How does a binder cover a surface where oily side chains lie among charged and polar ones? Burying the first kind is usually favorable, while the others need partners to replace the water they lose. This site on a type II toxin-antitoxin system RelE/ParE family toxin from Mobiluncus mulieris poses that problem across both strands and helices.

Target sequence: MSWEIIFSDEVAAWYQGLDLKTMNKADAVLSLLAEKGNQLRMPHSKALGSGLYELRFDANRVSHRITYVFEPVAKVITLTAFRKQRQNERQEIERARRVQERYLRAREEGKRDD

Starting minibinder, 71 residues: QLYTLKELFRALFDRLGLSPEEGFQLLKEMLKEIKEDDEDDDEDEEARKARIKNIKKMLKEFKEELEERRQ

Backbone model:
Amino acid sequence: MSWEIIFSDEVAAWYQGLDLKTMNKADAVLSLLAEKGNQLRMPHSKALGSGLYELRFDANRVSHRITYVFEPVAKVITLTAFRKQRQNERQEIERARRVQERYLRAREEGKRDD
Amino acid sequence: QLYTLKELFRALFDRLGLSPEEGFQLLKEMLKEIKEDDEDDDEDEEARKARIKNIKKMLKEFKEELEERRQ
């Protein structure tokens, strides 16, 4: 059974700006995530706590990260994309948590309209 | 402001000025590069197979759209 990968505006724009070779490497790890869902583990996926995860891949000597969350039924919602440079990861994870909070808040408001 | 992978590829084709037929050919070239690229690094065979399977699914979906547009 495959999981549906849903892209935020940020991740979509980042993806569309990739060169073809980097895009192919991103597709490989995204395809693994679509196939394995919440069973994907290191080295491709790392749990960041509070339901936040990061997808990991390298291309052209650059370490890429895509943060995401899981949603019912069998959905992955991507949130942010960044290059790991020097020691910026903490700031990027904090940013991803703020994006996650905004996403979850918007989702809860949508449920109440039902 | 949420997109499926199919929608991302369609937007990519539009940004590049590609016709639907040219977009389909680009996907075929991506599949060819996956098969010809260096796969012996840390990429496990599951990732390679998943990538090929996903691209083939996309090719099938876009081919069906091209056939519908010709009607």
């Amino acid at each position: 059974m495959s999981w549906e990968i849903i892209f935020s505006d940020e991740v979509a724009a980042w993806y569309q700006g990739l060169d073809l070779k980097t895009m192919n490497k991103a597709d490989a790890v995204l395809s693994l995530l679509a196939e394995k869902g919440n069973q994907l583990r290191m080295p491709h996926s790392k749990a960041l706590g509070s339901g936040l995860y990061e997808l990991r891949f390298d291309a052209n000597r650059v370490s890429h990260r895509i943060t995401y969350v899981f949603e019912p039924v069998a959905k992955v919602i991507t949130l942010t994309a960044f290059r790991k440079q020097r020691q910026n990861e903490r700031q990027e994870i904090e940013r991803a948590r703020r994006v996650q909070e905004r996403y979850l808040r918007a989702r809860e408001e949508g449920k109440r309209d039902d | 402001q949420l997109y499926t992978l199919k929608e991302l590829f369609r937007a990519l084709f539009d940004r590049l000025g590609l016709s639907p037929e040219e977009g389909f050919q680009l996907l075929k070239e991506m599949l060819k590069e996956i098969k010809e690229d260096d796969e012996d690094d840390d990429e496990d065979e599951e990732a390679r197979k998943a990538r090929i399977k996903n691209i083939k699914k996309m090719l099938k979906e876009f081919k069906e759209e091209l056939e519908e547009r010709r009607q």

All structures and binding effects here are computed, not measured. Each step alters the running best, initially the starting design, and substitutions always refer to the binder.

## Step 1: Position 5

Leu5→Lys replaces a helix 1 side chain resting against the target's Phe7 and Tyr15. Is it predicted to compromise binding?

No, modelled binding strengthens, and Lys5 is carried forward. It keeps the Phe7 contact and forms a salt bridge with target Asp27. Lysine probably suits this spot because its hydrocarbon stem can cover a ring while its tip reaches an acid.

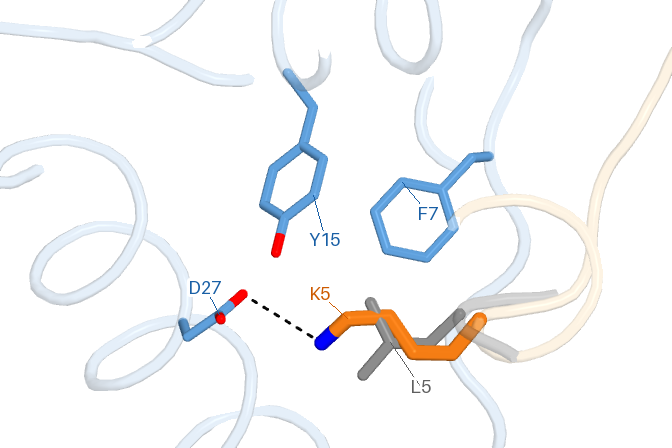
Leu5→Lys beside target Phe7, Tyr15 and Asp27, with the old side chain gray, the new one orange and target residues blue. In every panel, a dashed line is a polar contact in that particular model; the description keeps to bonds found in a majority of the models.

## Step 2: Positions 15 and 43

Arg15→Ser and Glu43→Asp shorten residues that graze target Gln16 and Ala28, respectively. Is this variant expected to bind worse?

No, about equally, so neither is kept. Ser15 still brushes Gln16, while Asp43 has no lasting contact. Neither original side chain appears essential.

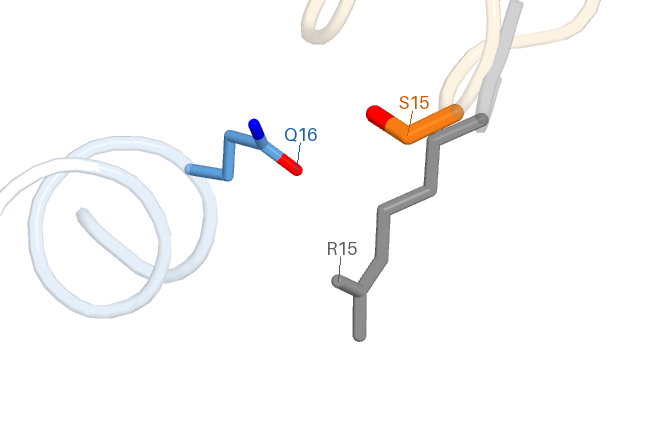
Arg15→Ser beside target Gln16.

## Step 3: Position 15

Arg15→Asn puts an amide at the same glancing contact with target Gln16. Should it be avoided?

Not necessarily; it is predicted to be neutral, and Arg15 stays. Asn15 hydrogen-bonds to Gln16, perhaps merely replacing a comparable bond to water.

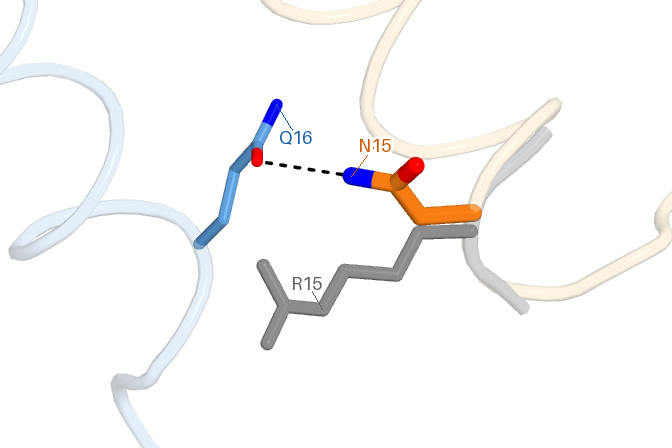
Arg15→Asn beside target Gln16.

## Step 4: Position 2

Leu2→Phe enlarges a loop residue lying against the target's strand residue Ile6. For predicted binding, is this an improvement or a regression?

Neither; it performs on par, and Leu2 stays. The ring also reaches target Ser8, Ile77 and Tyr103, but binder Asn54 loses its hydrogen bond to target Ser31, possibly offsetting any gain.

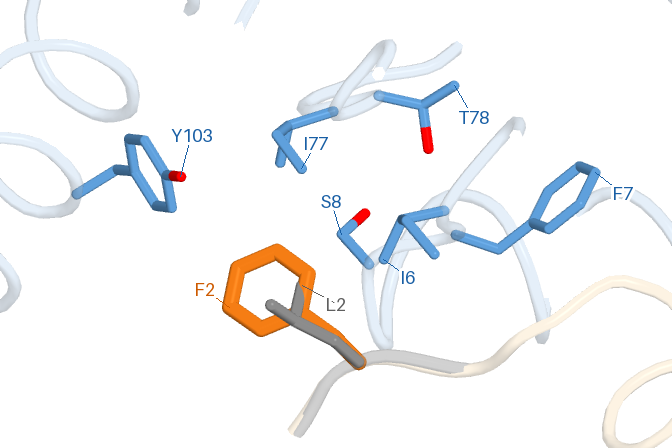
Leu2→Phe among target Ile6, Ser8, Ile77 and Tyr103.

## Step 5: Position 47

Ala47→Leu adds bulk where helix 3 meets target Leu32. Does the variant show enhanced predicted affinity?

No, it is comparable, so Ala47 remains. Leucine spreads onto target Ala28 and Val29, while binder Arg51 loses its hydrogen bond to the backbone of target Asn24. These effects may cancel.

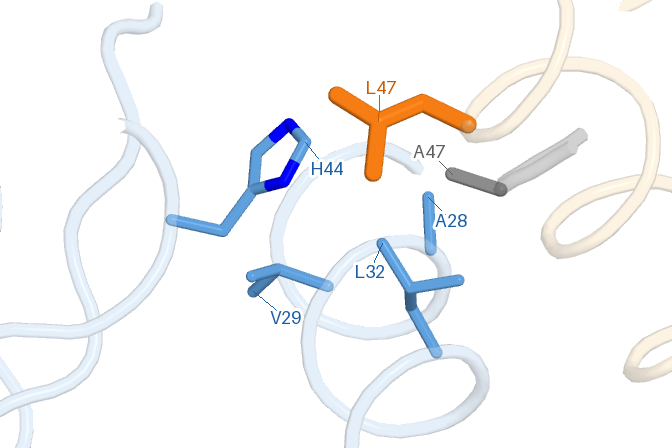
Ala47→Leu near target Ala28, Val29 and Leu32.

## Step 6: Position 51

Arg51→Gln removes a helix 3 charge. The arginine lies against target Asn24, Asp27 and Ala28 and hydrogen-bonds to the Asn24 backbone. Would you expect binding to be compromised?

It is predicted to strengthen, and Gln51 joins the running best. Glutamine retains the bond to the backbone and adds one to Asp27. The shorter amide may fit these polar groups with less flexibility to surrender.

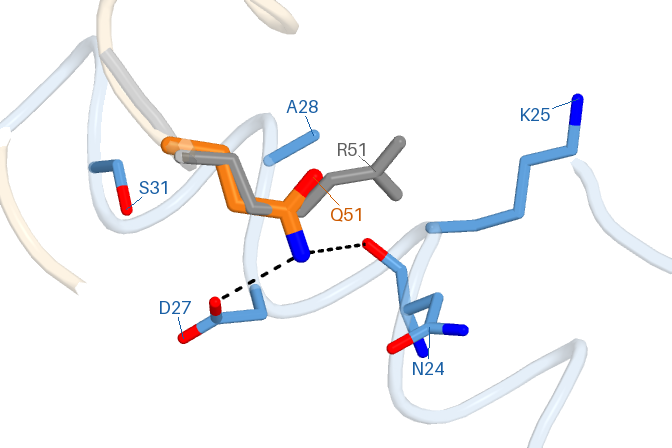
Arg51→Gln near target Asn24, Asp27 and Ala28.

## Step 7: Position 11

Ala11→Asn alters a helix 1 residue that only skims target Gln16. Is the variant going to bind worse in the model?

No, about equally, and Ala11 stays. Asparagine also just skims Gln16, suggesting that its amide finds no useful partner.

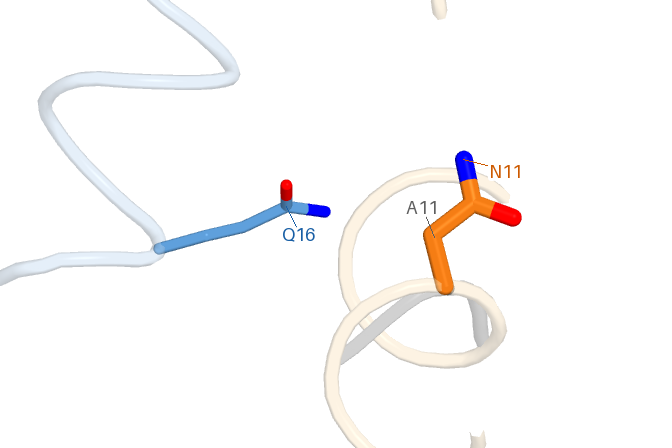
Ala11→Asn beside target Gln16.

## Step 8: Position 2

Leu2→Ile rearranges the side chain touching target Ile6 without changing its size. Should it be avoided?

Yes, predicted binding drops, so Leu2 is retained. Isoleucine still touches Ile6, but binder Tyr3 loses its hydrogen bond to target Asp9. Branching closer to the backbone may disturb how this segment sits.

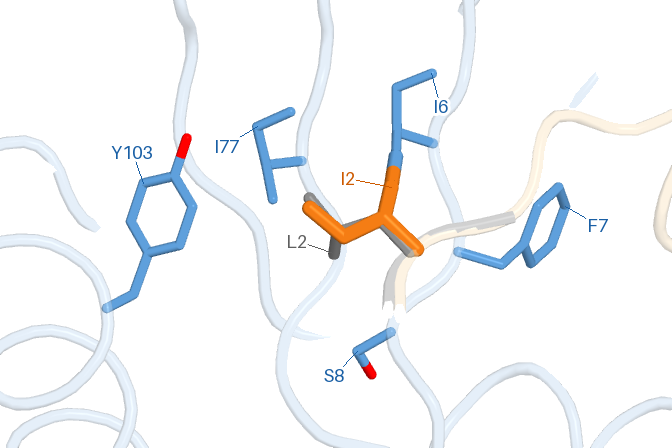
Leu2→Ile near target Ile6, Phe7 and Ser8.

## Step 9: Position 2

Leu2→Val offers target Ile6 a smaller neighbor. Is that a predicted improvement or a regression over the running best?

A regression, and it is discarded. The Ile6 contact survives, so the contacts offer no clear explanation. Valine shares isoleucine's branch at the beta carbon, which supports the idea that this shape fits poorly.

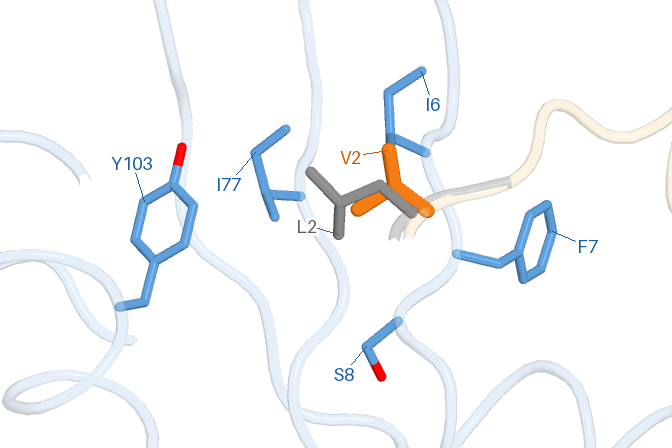
Leu2→Val near target Ile6, Phe7 and Ser8.

## Step 10: Position 53

Lys53→Ile removes a helix 3 charge in faint contact with target Glu35. Is computed affinity enhanced?

No, it is comparable, and Lys53 stays. Isoleucine makes no persistent target contact, so the lysine was probably contributing little at this stage.

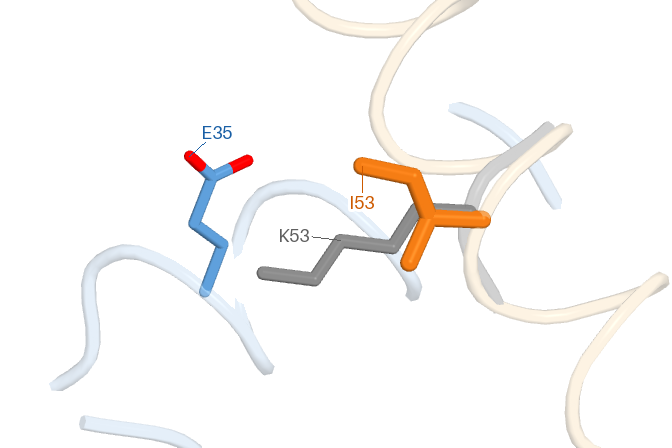
Lys53→Ile near target Glu35.

## Step 11: Positions 5 and 47

Lys5→Met comes with Ala47→Val. The lysine touches target Phe7 and pairs with Asp27, while the alanine meets target Ala28 and Leu32. Can you tell whether the pair compromises binding?

It does: predicted binding falls sharply, and both are dropped. Met5 keeps the Phe7 contact but loses the salt bridge, and Val47 additionally reaches target His44. The missing charge is a likely cause, although neither substitution is tested alone.

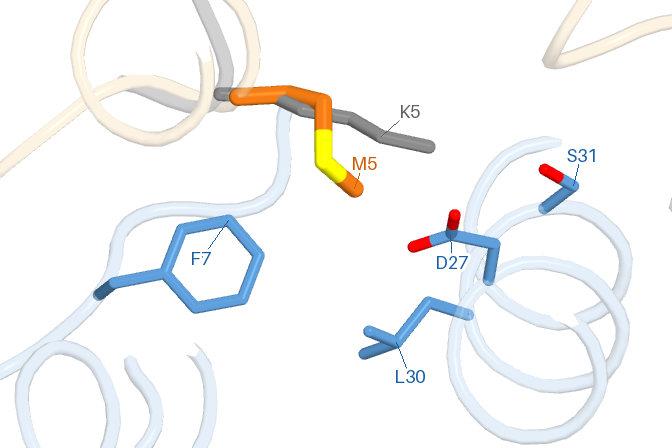
Lys5→Met near target Phe7, Asp27 and Leu30.

## Step 12: Positions 9 and 15

Phe9→Tyr and Arg15→Lys both alter helix 1. The phenylalanine leans on target Tyr15, and the arginine hydrogen-bonds to the backbone of target Gln16. Is this variant expected to bind worse?

No, better, and both are carried forward. Tyr9 trades the ring contact for a hydrogen bond to target Asp27, while Lys15 preserves arginine's bond. The new hydroxyl is a plausible explanation, but the gain can be assigned only to the pair.

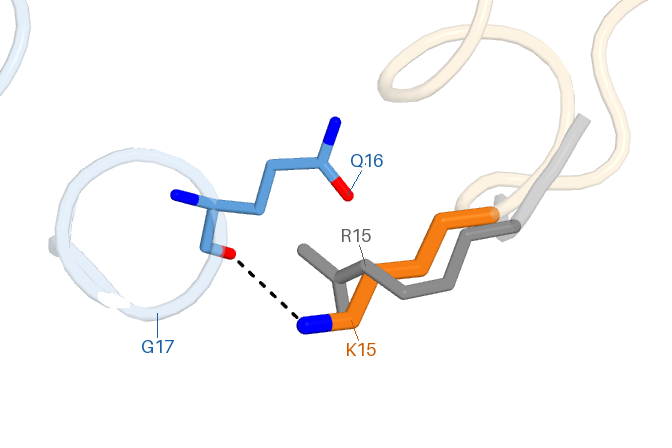
Arg15→Lys beside target Gln16 and Gly17.

## Step 13: Position 30

Met30→Arg changes a helix 2 residue lightly touching target Asn24 and Asp27. Should it be avoided?

Not necessarily; its modelled effect is neutral, and Met30 stays. Arginine meets target Met23 and forms a salt bridge with Asp27. That acid already has binder Lys5, Tyr9 and Gln51 as partners, so another may add little.

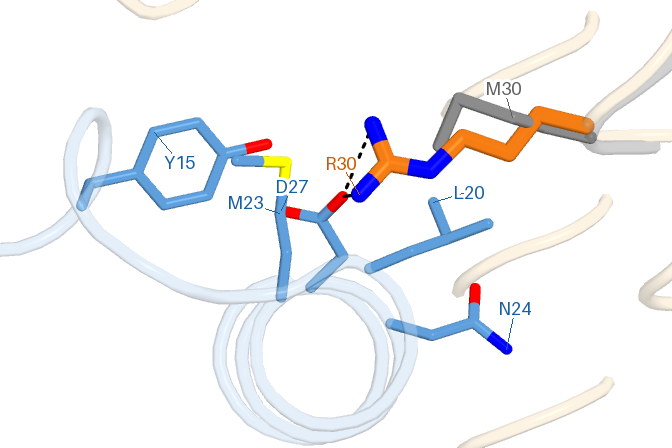
Met30→Arg near target Met23, Asn24 and Asp27.

## Step 14: Position 39

Glu39→Phe replaces a loop acid that has no stable contact with the target. In terms of predicted binding, is this an improvement or a regression?

An improvement, so Phe39 enters the running best. It makes no lasting target contact either. Elsewhere, binder Leu12 and Lys15 settle against target Gln16, and binder Met30 against target Leu20, though Lys15 loses its hydrogen bond. The effect may be indirect, and the contacts leave its cause unclear.

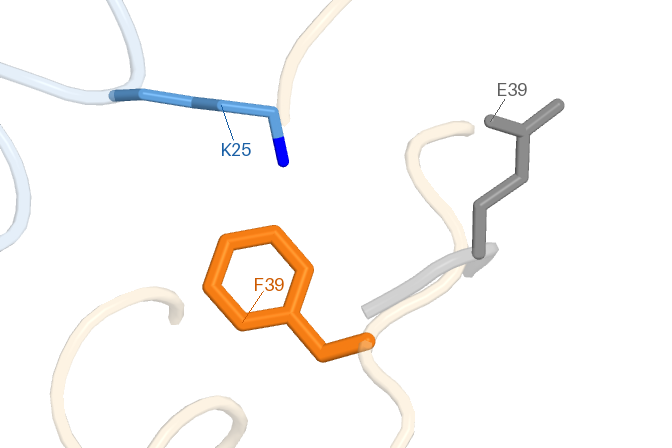
Glu39→Phe with target Lys25, the old binder overlaid on the new pose.

## Step 15: Position 43

Glu43→Thr shortens a helix 3 residue now resting on the target's loop at Pro43 and His44. Does predicted affinity rise above the running best?

No, it is comparable, and the glutamate stays. Threonine only grazes target Lys25 and Ala28, so the loop contact seems dispensable.

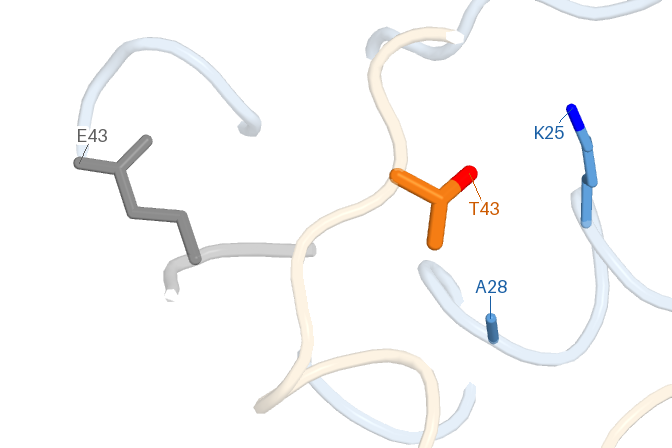
Glu43→Thr with target Lys25 and Ala28, the old binder overlaid on the new pose.

## Step 16: Positions 2 and 51

Leu2→Met accompanies Gln51→Arg. The leucine touches target Ile6, while the glutamine hydrogen-bonds to target Asn24 and Asp27 and lies against Ala28. Do these substitutions compromise binding?

Yes, modelled binding weakens, and neither is kept. Met2 additionally reaches target Ser8, Ile77 and Tyr103. Arg51 forms a salt bridge with Asp27, while binder Lys53 loses its own with target Glu35. Step 6 makes arginine the natural suspect, but methionine could contribute.

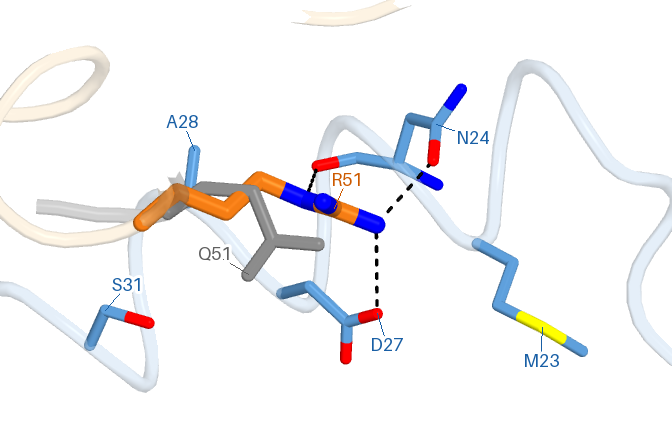
Gln51→Arg near target Asn24, Asp27 and Ala28.

## Step 17: Position 5

Lys5→Phe puts a ring where lysine touches target Phe7 and pairs with Asp27. Is the variant predicted to bind worse?

Yes, worse, so Lys5 stays. Phenylalanine contacts target Phe7 and Leu30 but cannot form the salt bridge. Variants with leucine, methionine or phenylalanine here all trail their lysine counterparts, suggesting that nonpolar contact cannot replace the charge pair.

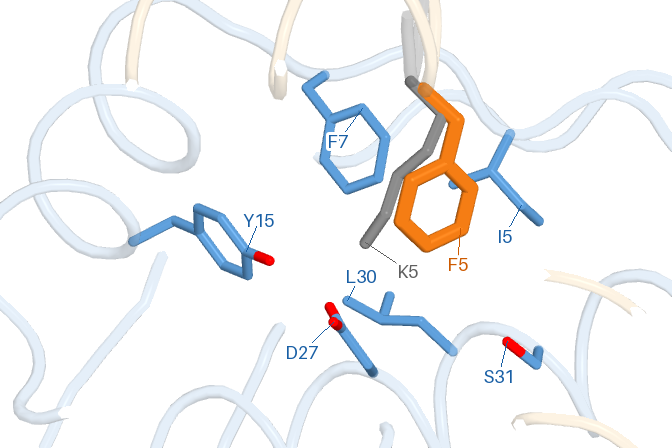
Lys5→Phe near target Phe7, Asp27 and Leu30.

## What the predictions favor

The overall best design carries Leu5→Lys, Phe9→Tyr, Arg15→Lys, Glu39→Phe and Arg51→Gln. It is predicted to bind far better than the start, with a confidently modelled interface.

Final sequence: QLYTKKELYRALFDKLGLSPEEGFQLLKEMLKEIKEDDFDDDEDEEARKAQIKNIKKMLKEFKEELEERRQ

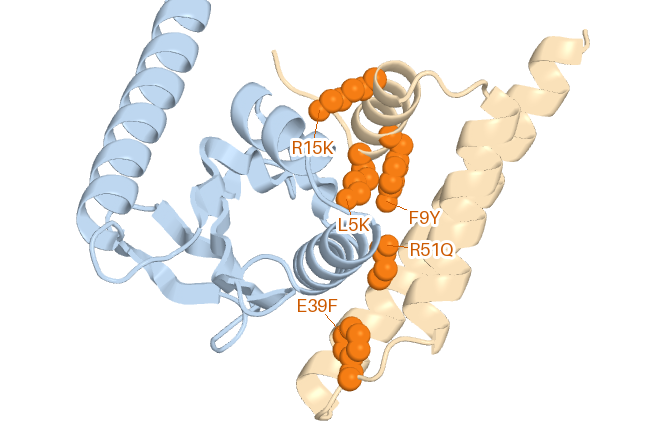
The final complex, with the target pale blue, the binder pale orange and side chains that differ from the start as orange spheres.

The predictions favor a binder that surrounds target Asp27 with a positive charge from Lys5 and neutral hydrogen-bond donors from Gln51 and Tyr9, the last tested only alongside Lys15. Nearby, binder Gln1 and Tyr3 make backbone hydrogen bonds with target Asp9 and Phe7. Between them, position 2 accepts leucine or phenylalanine against target Ile6.

Nonpolar side chains frame this polar center: binder Leu8 covers target Phe7, Ala12 and Tyr15, while binder Leu12 and Met30 meet target Met23. On helix 3, Ala47 and Ala50 lie against the target helix, and Glu46 pairs with target Lys36. Of these binder positions, only 30 and 47 are varied, and each tolerates a larger residue.

The predictions argue against beta-branched residues at binder position 2, a purely nonpolar side chain at 5, and arginine in place of glutamine at 51. They show no reward for extra bulk at 2 or 47, or for another positive charge reaching Asp27 from position 30.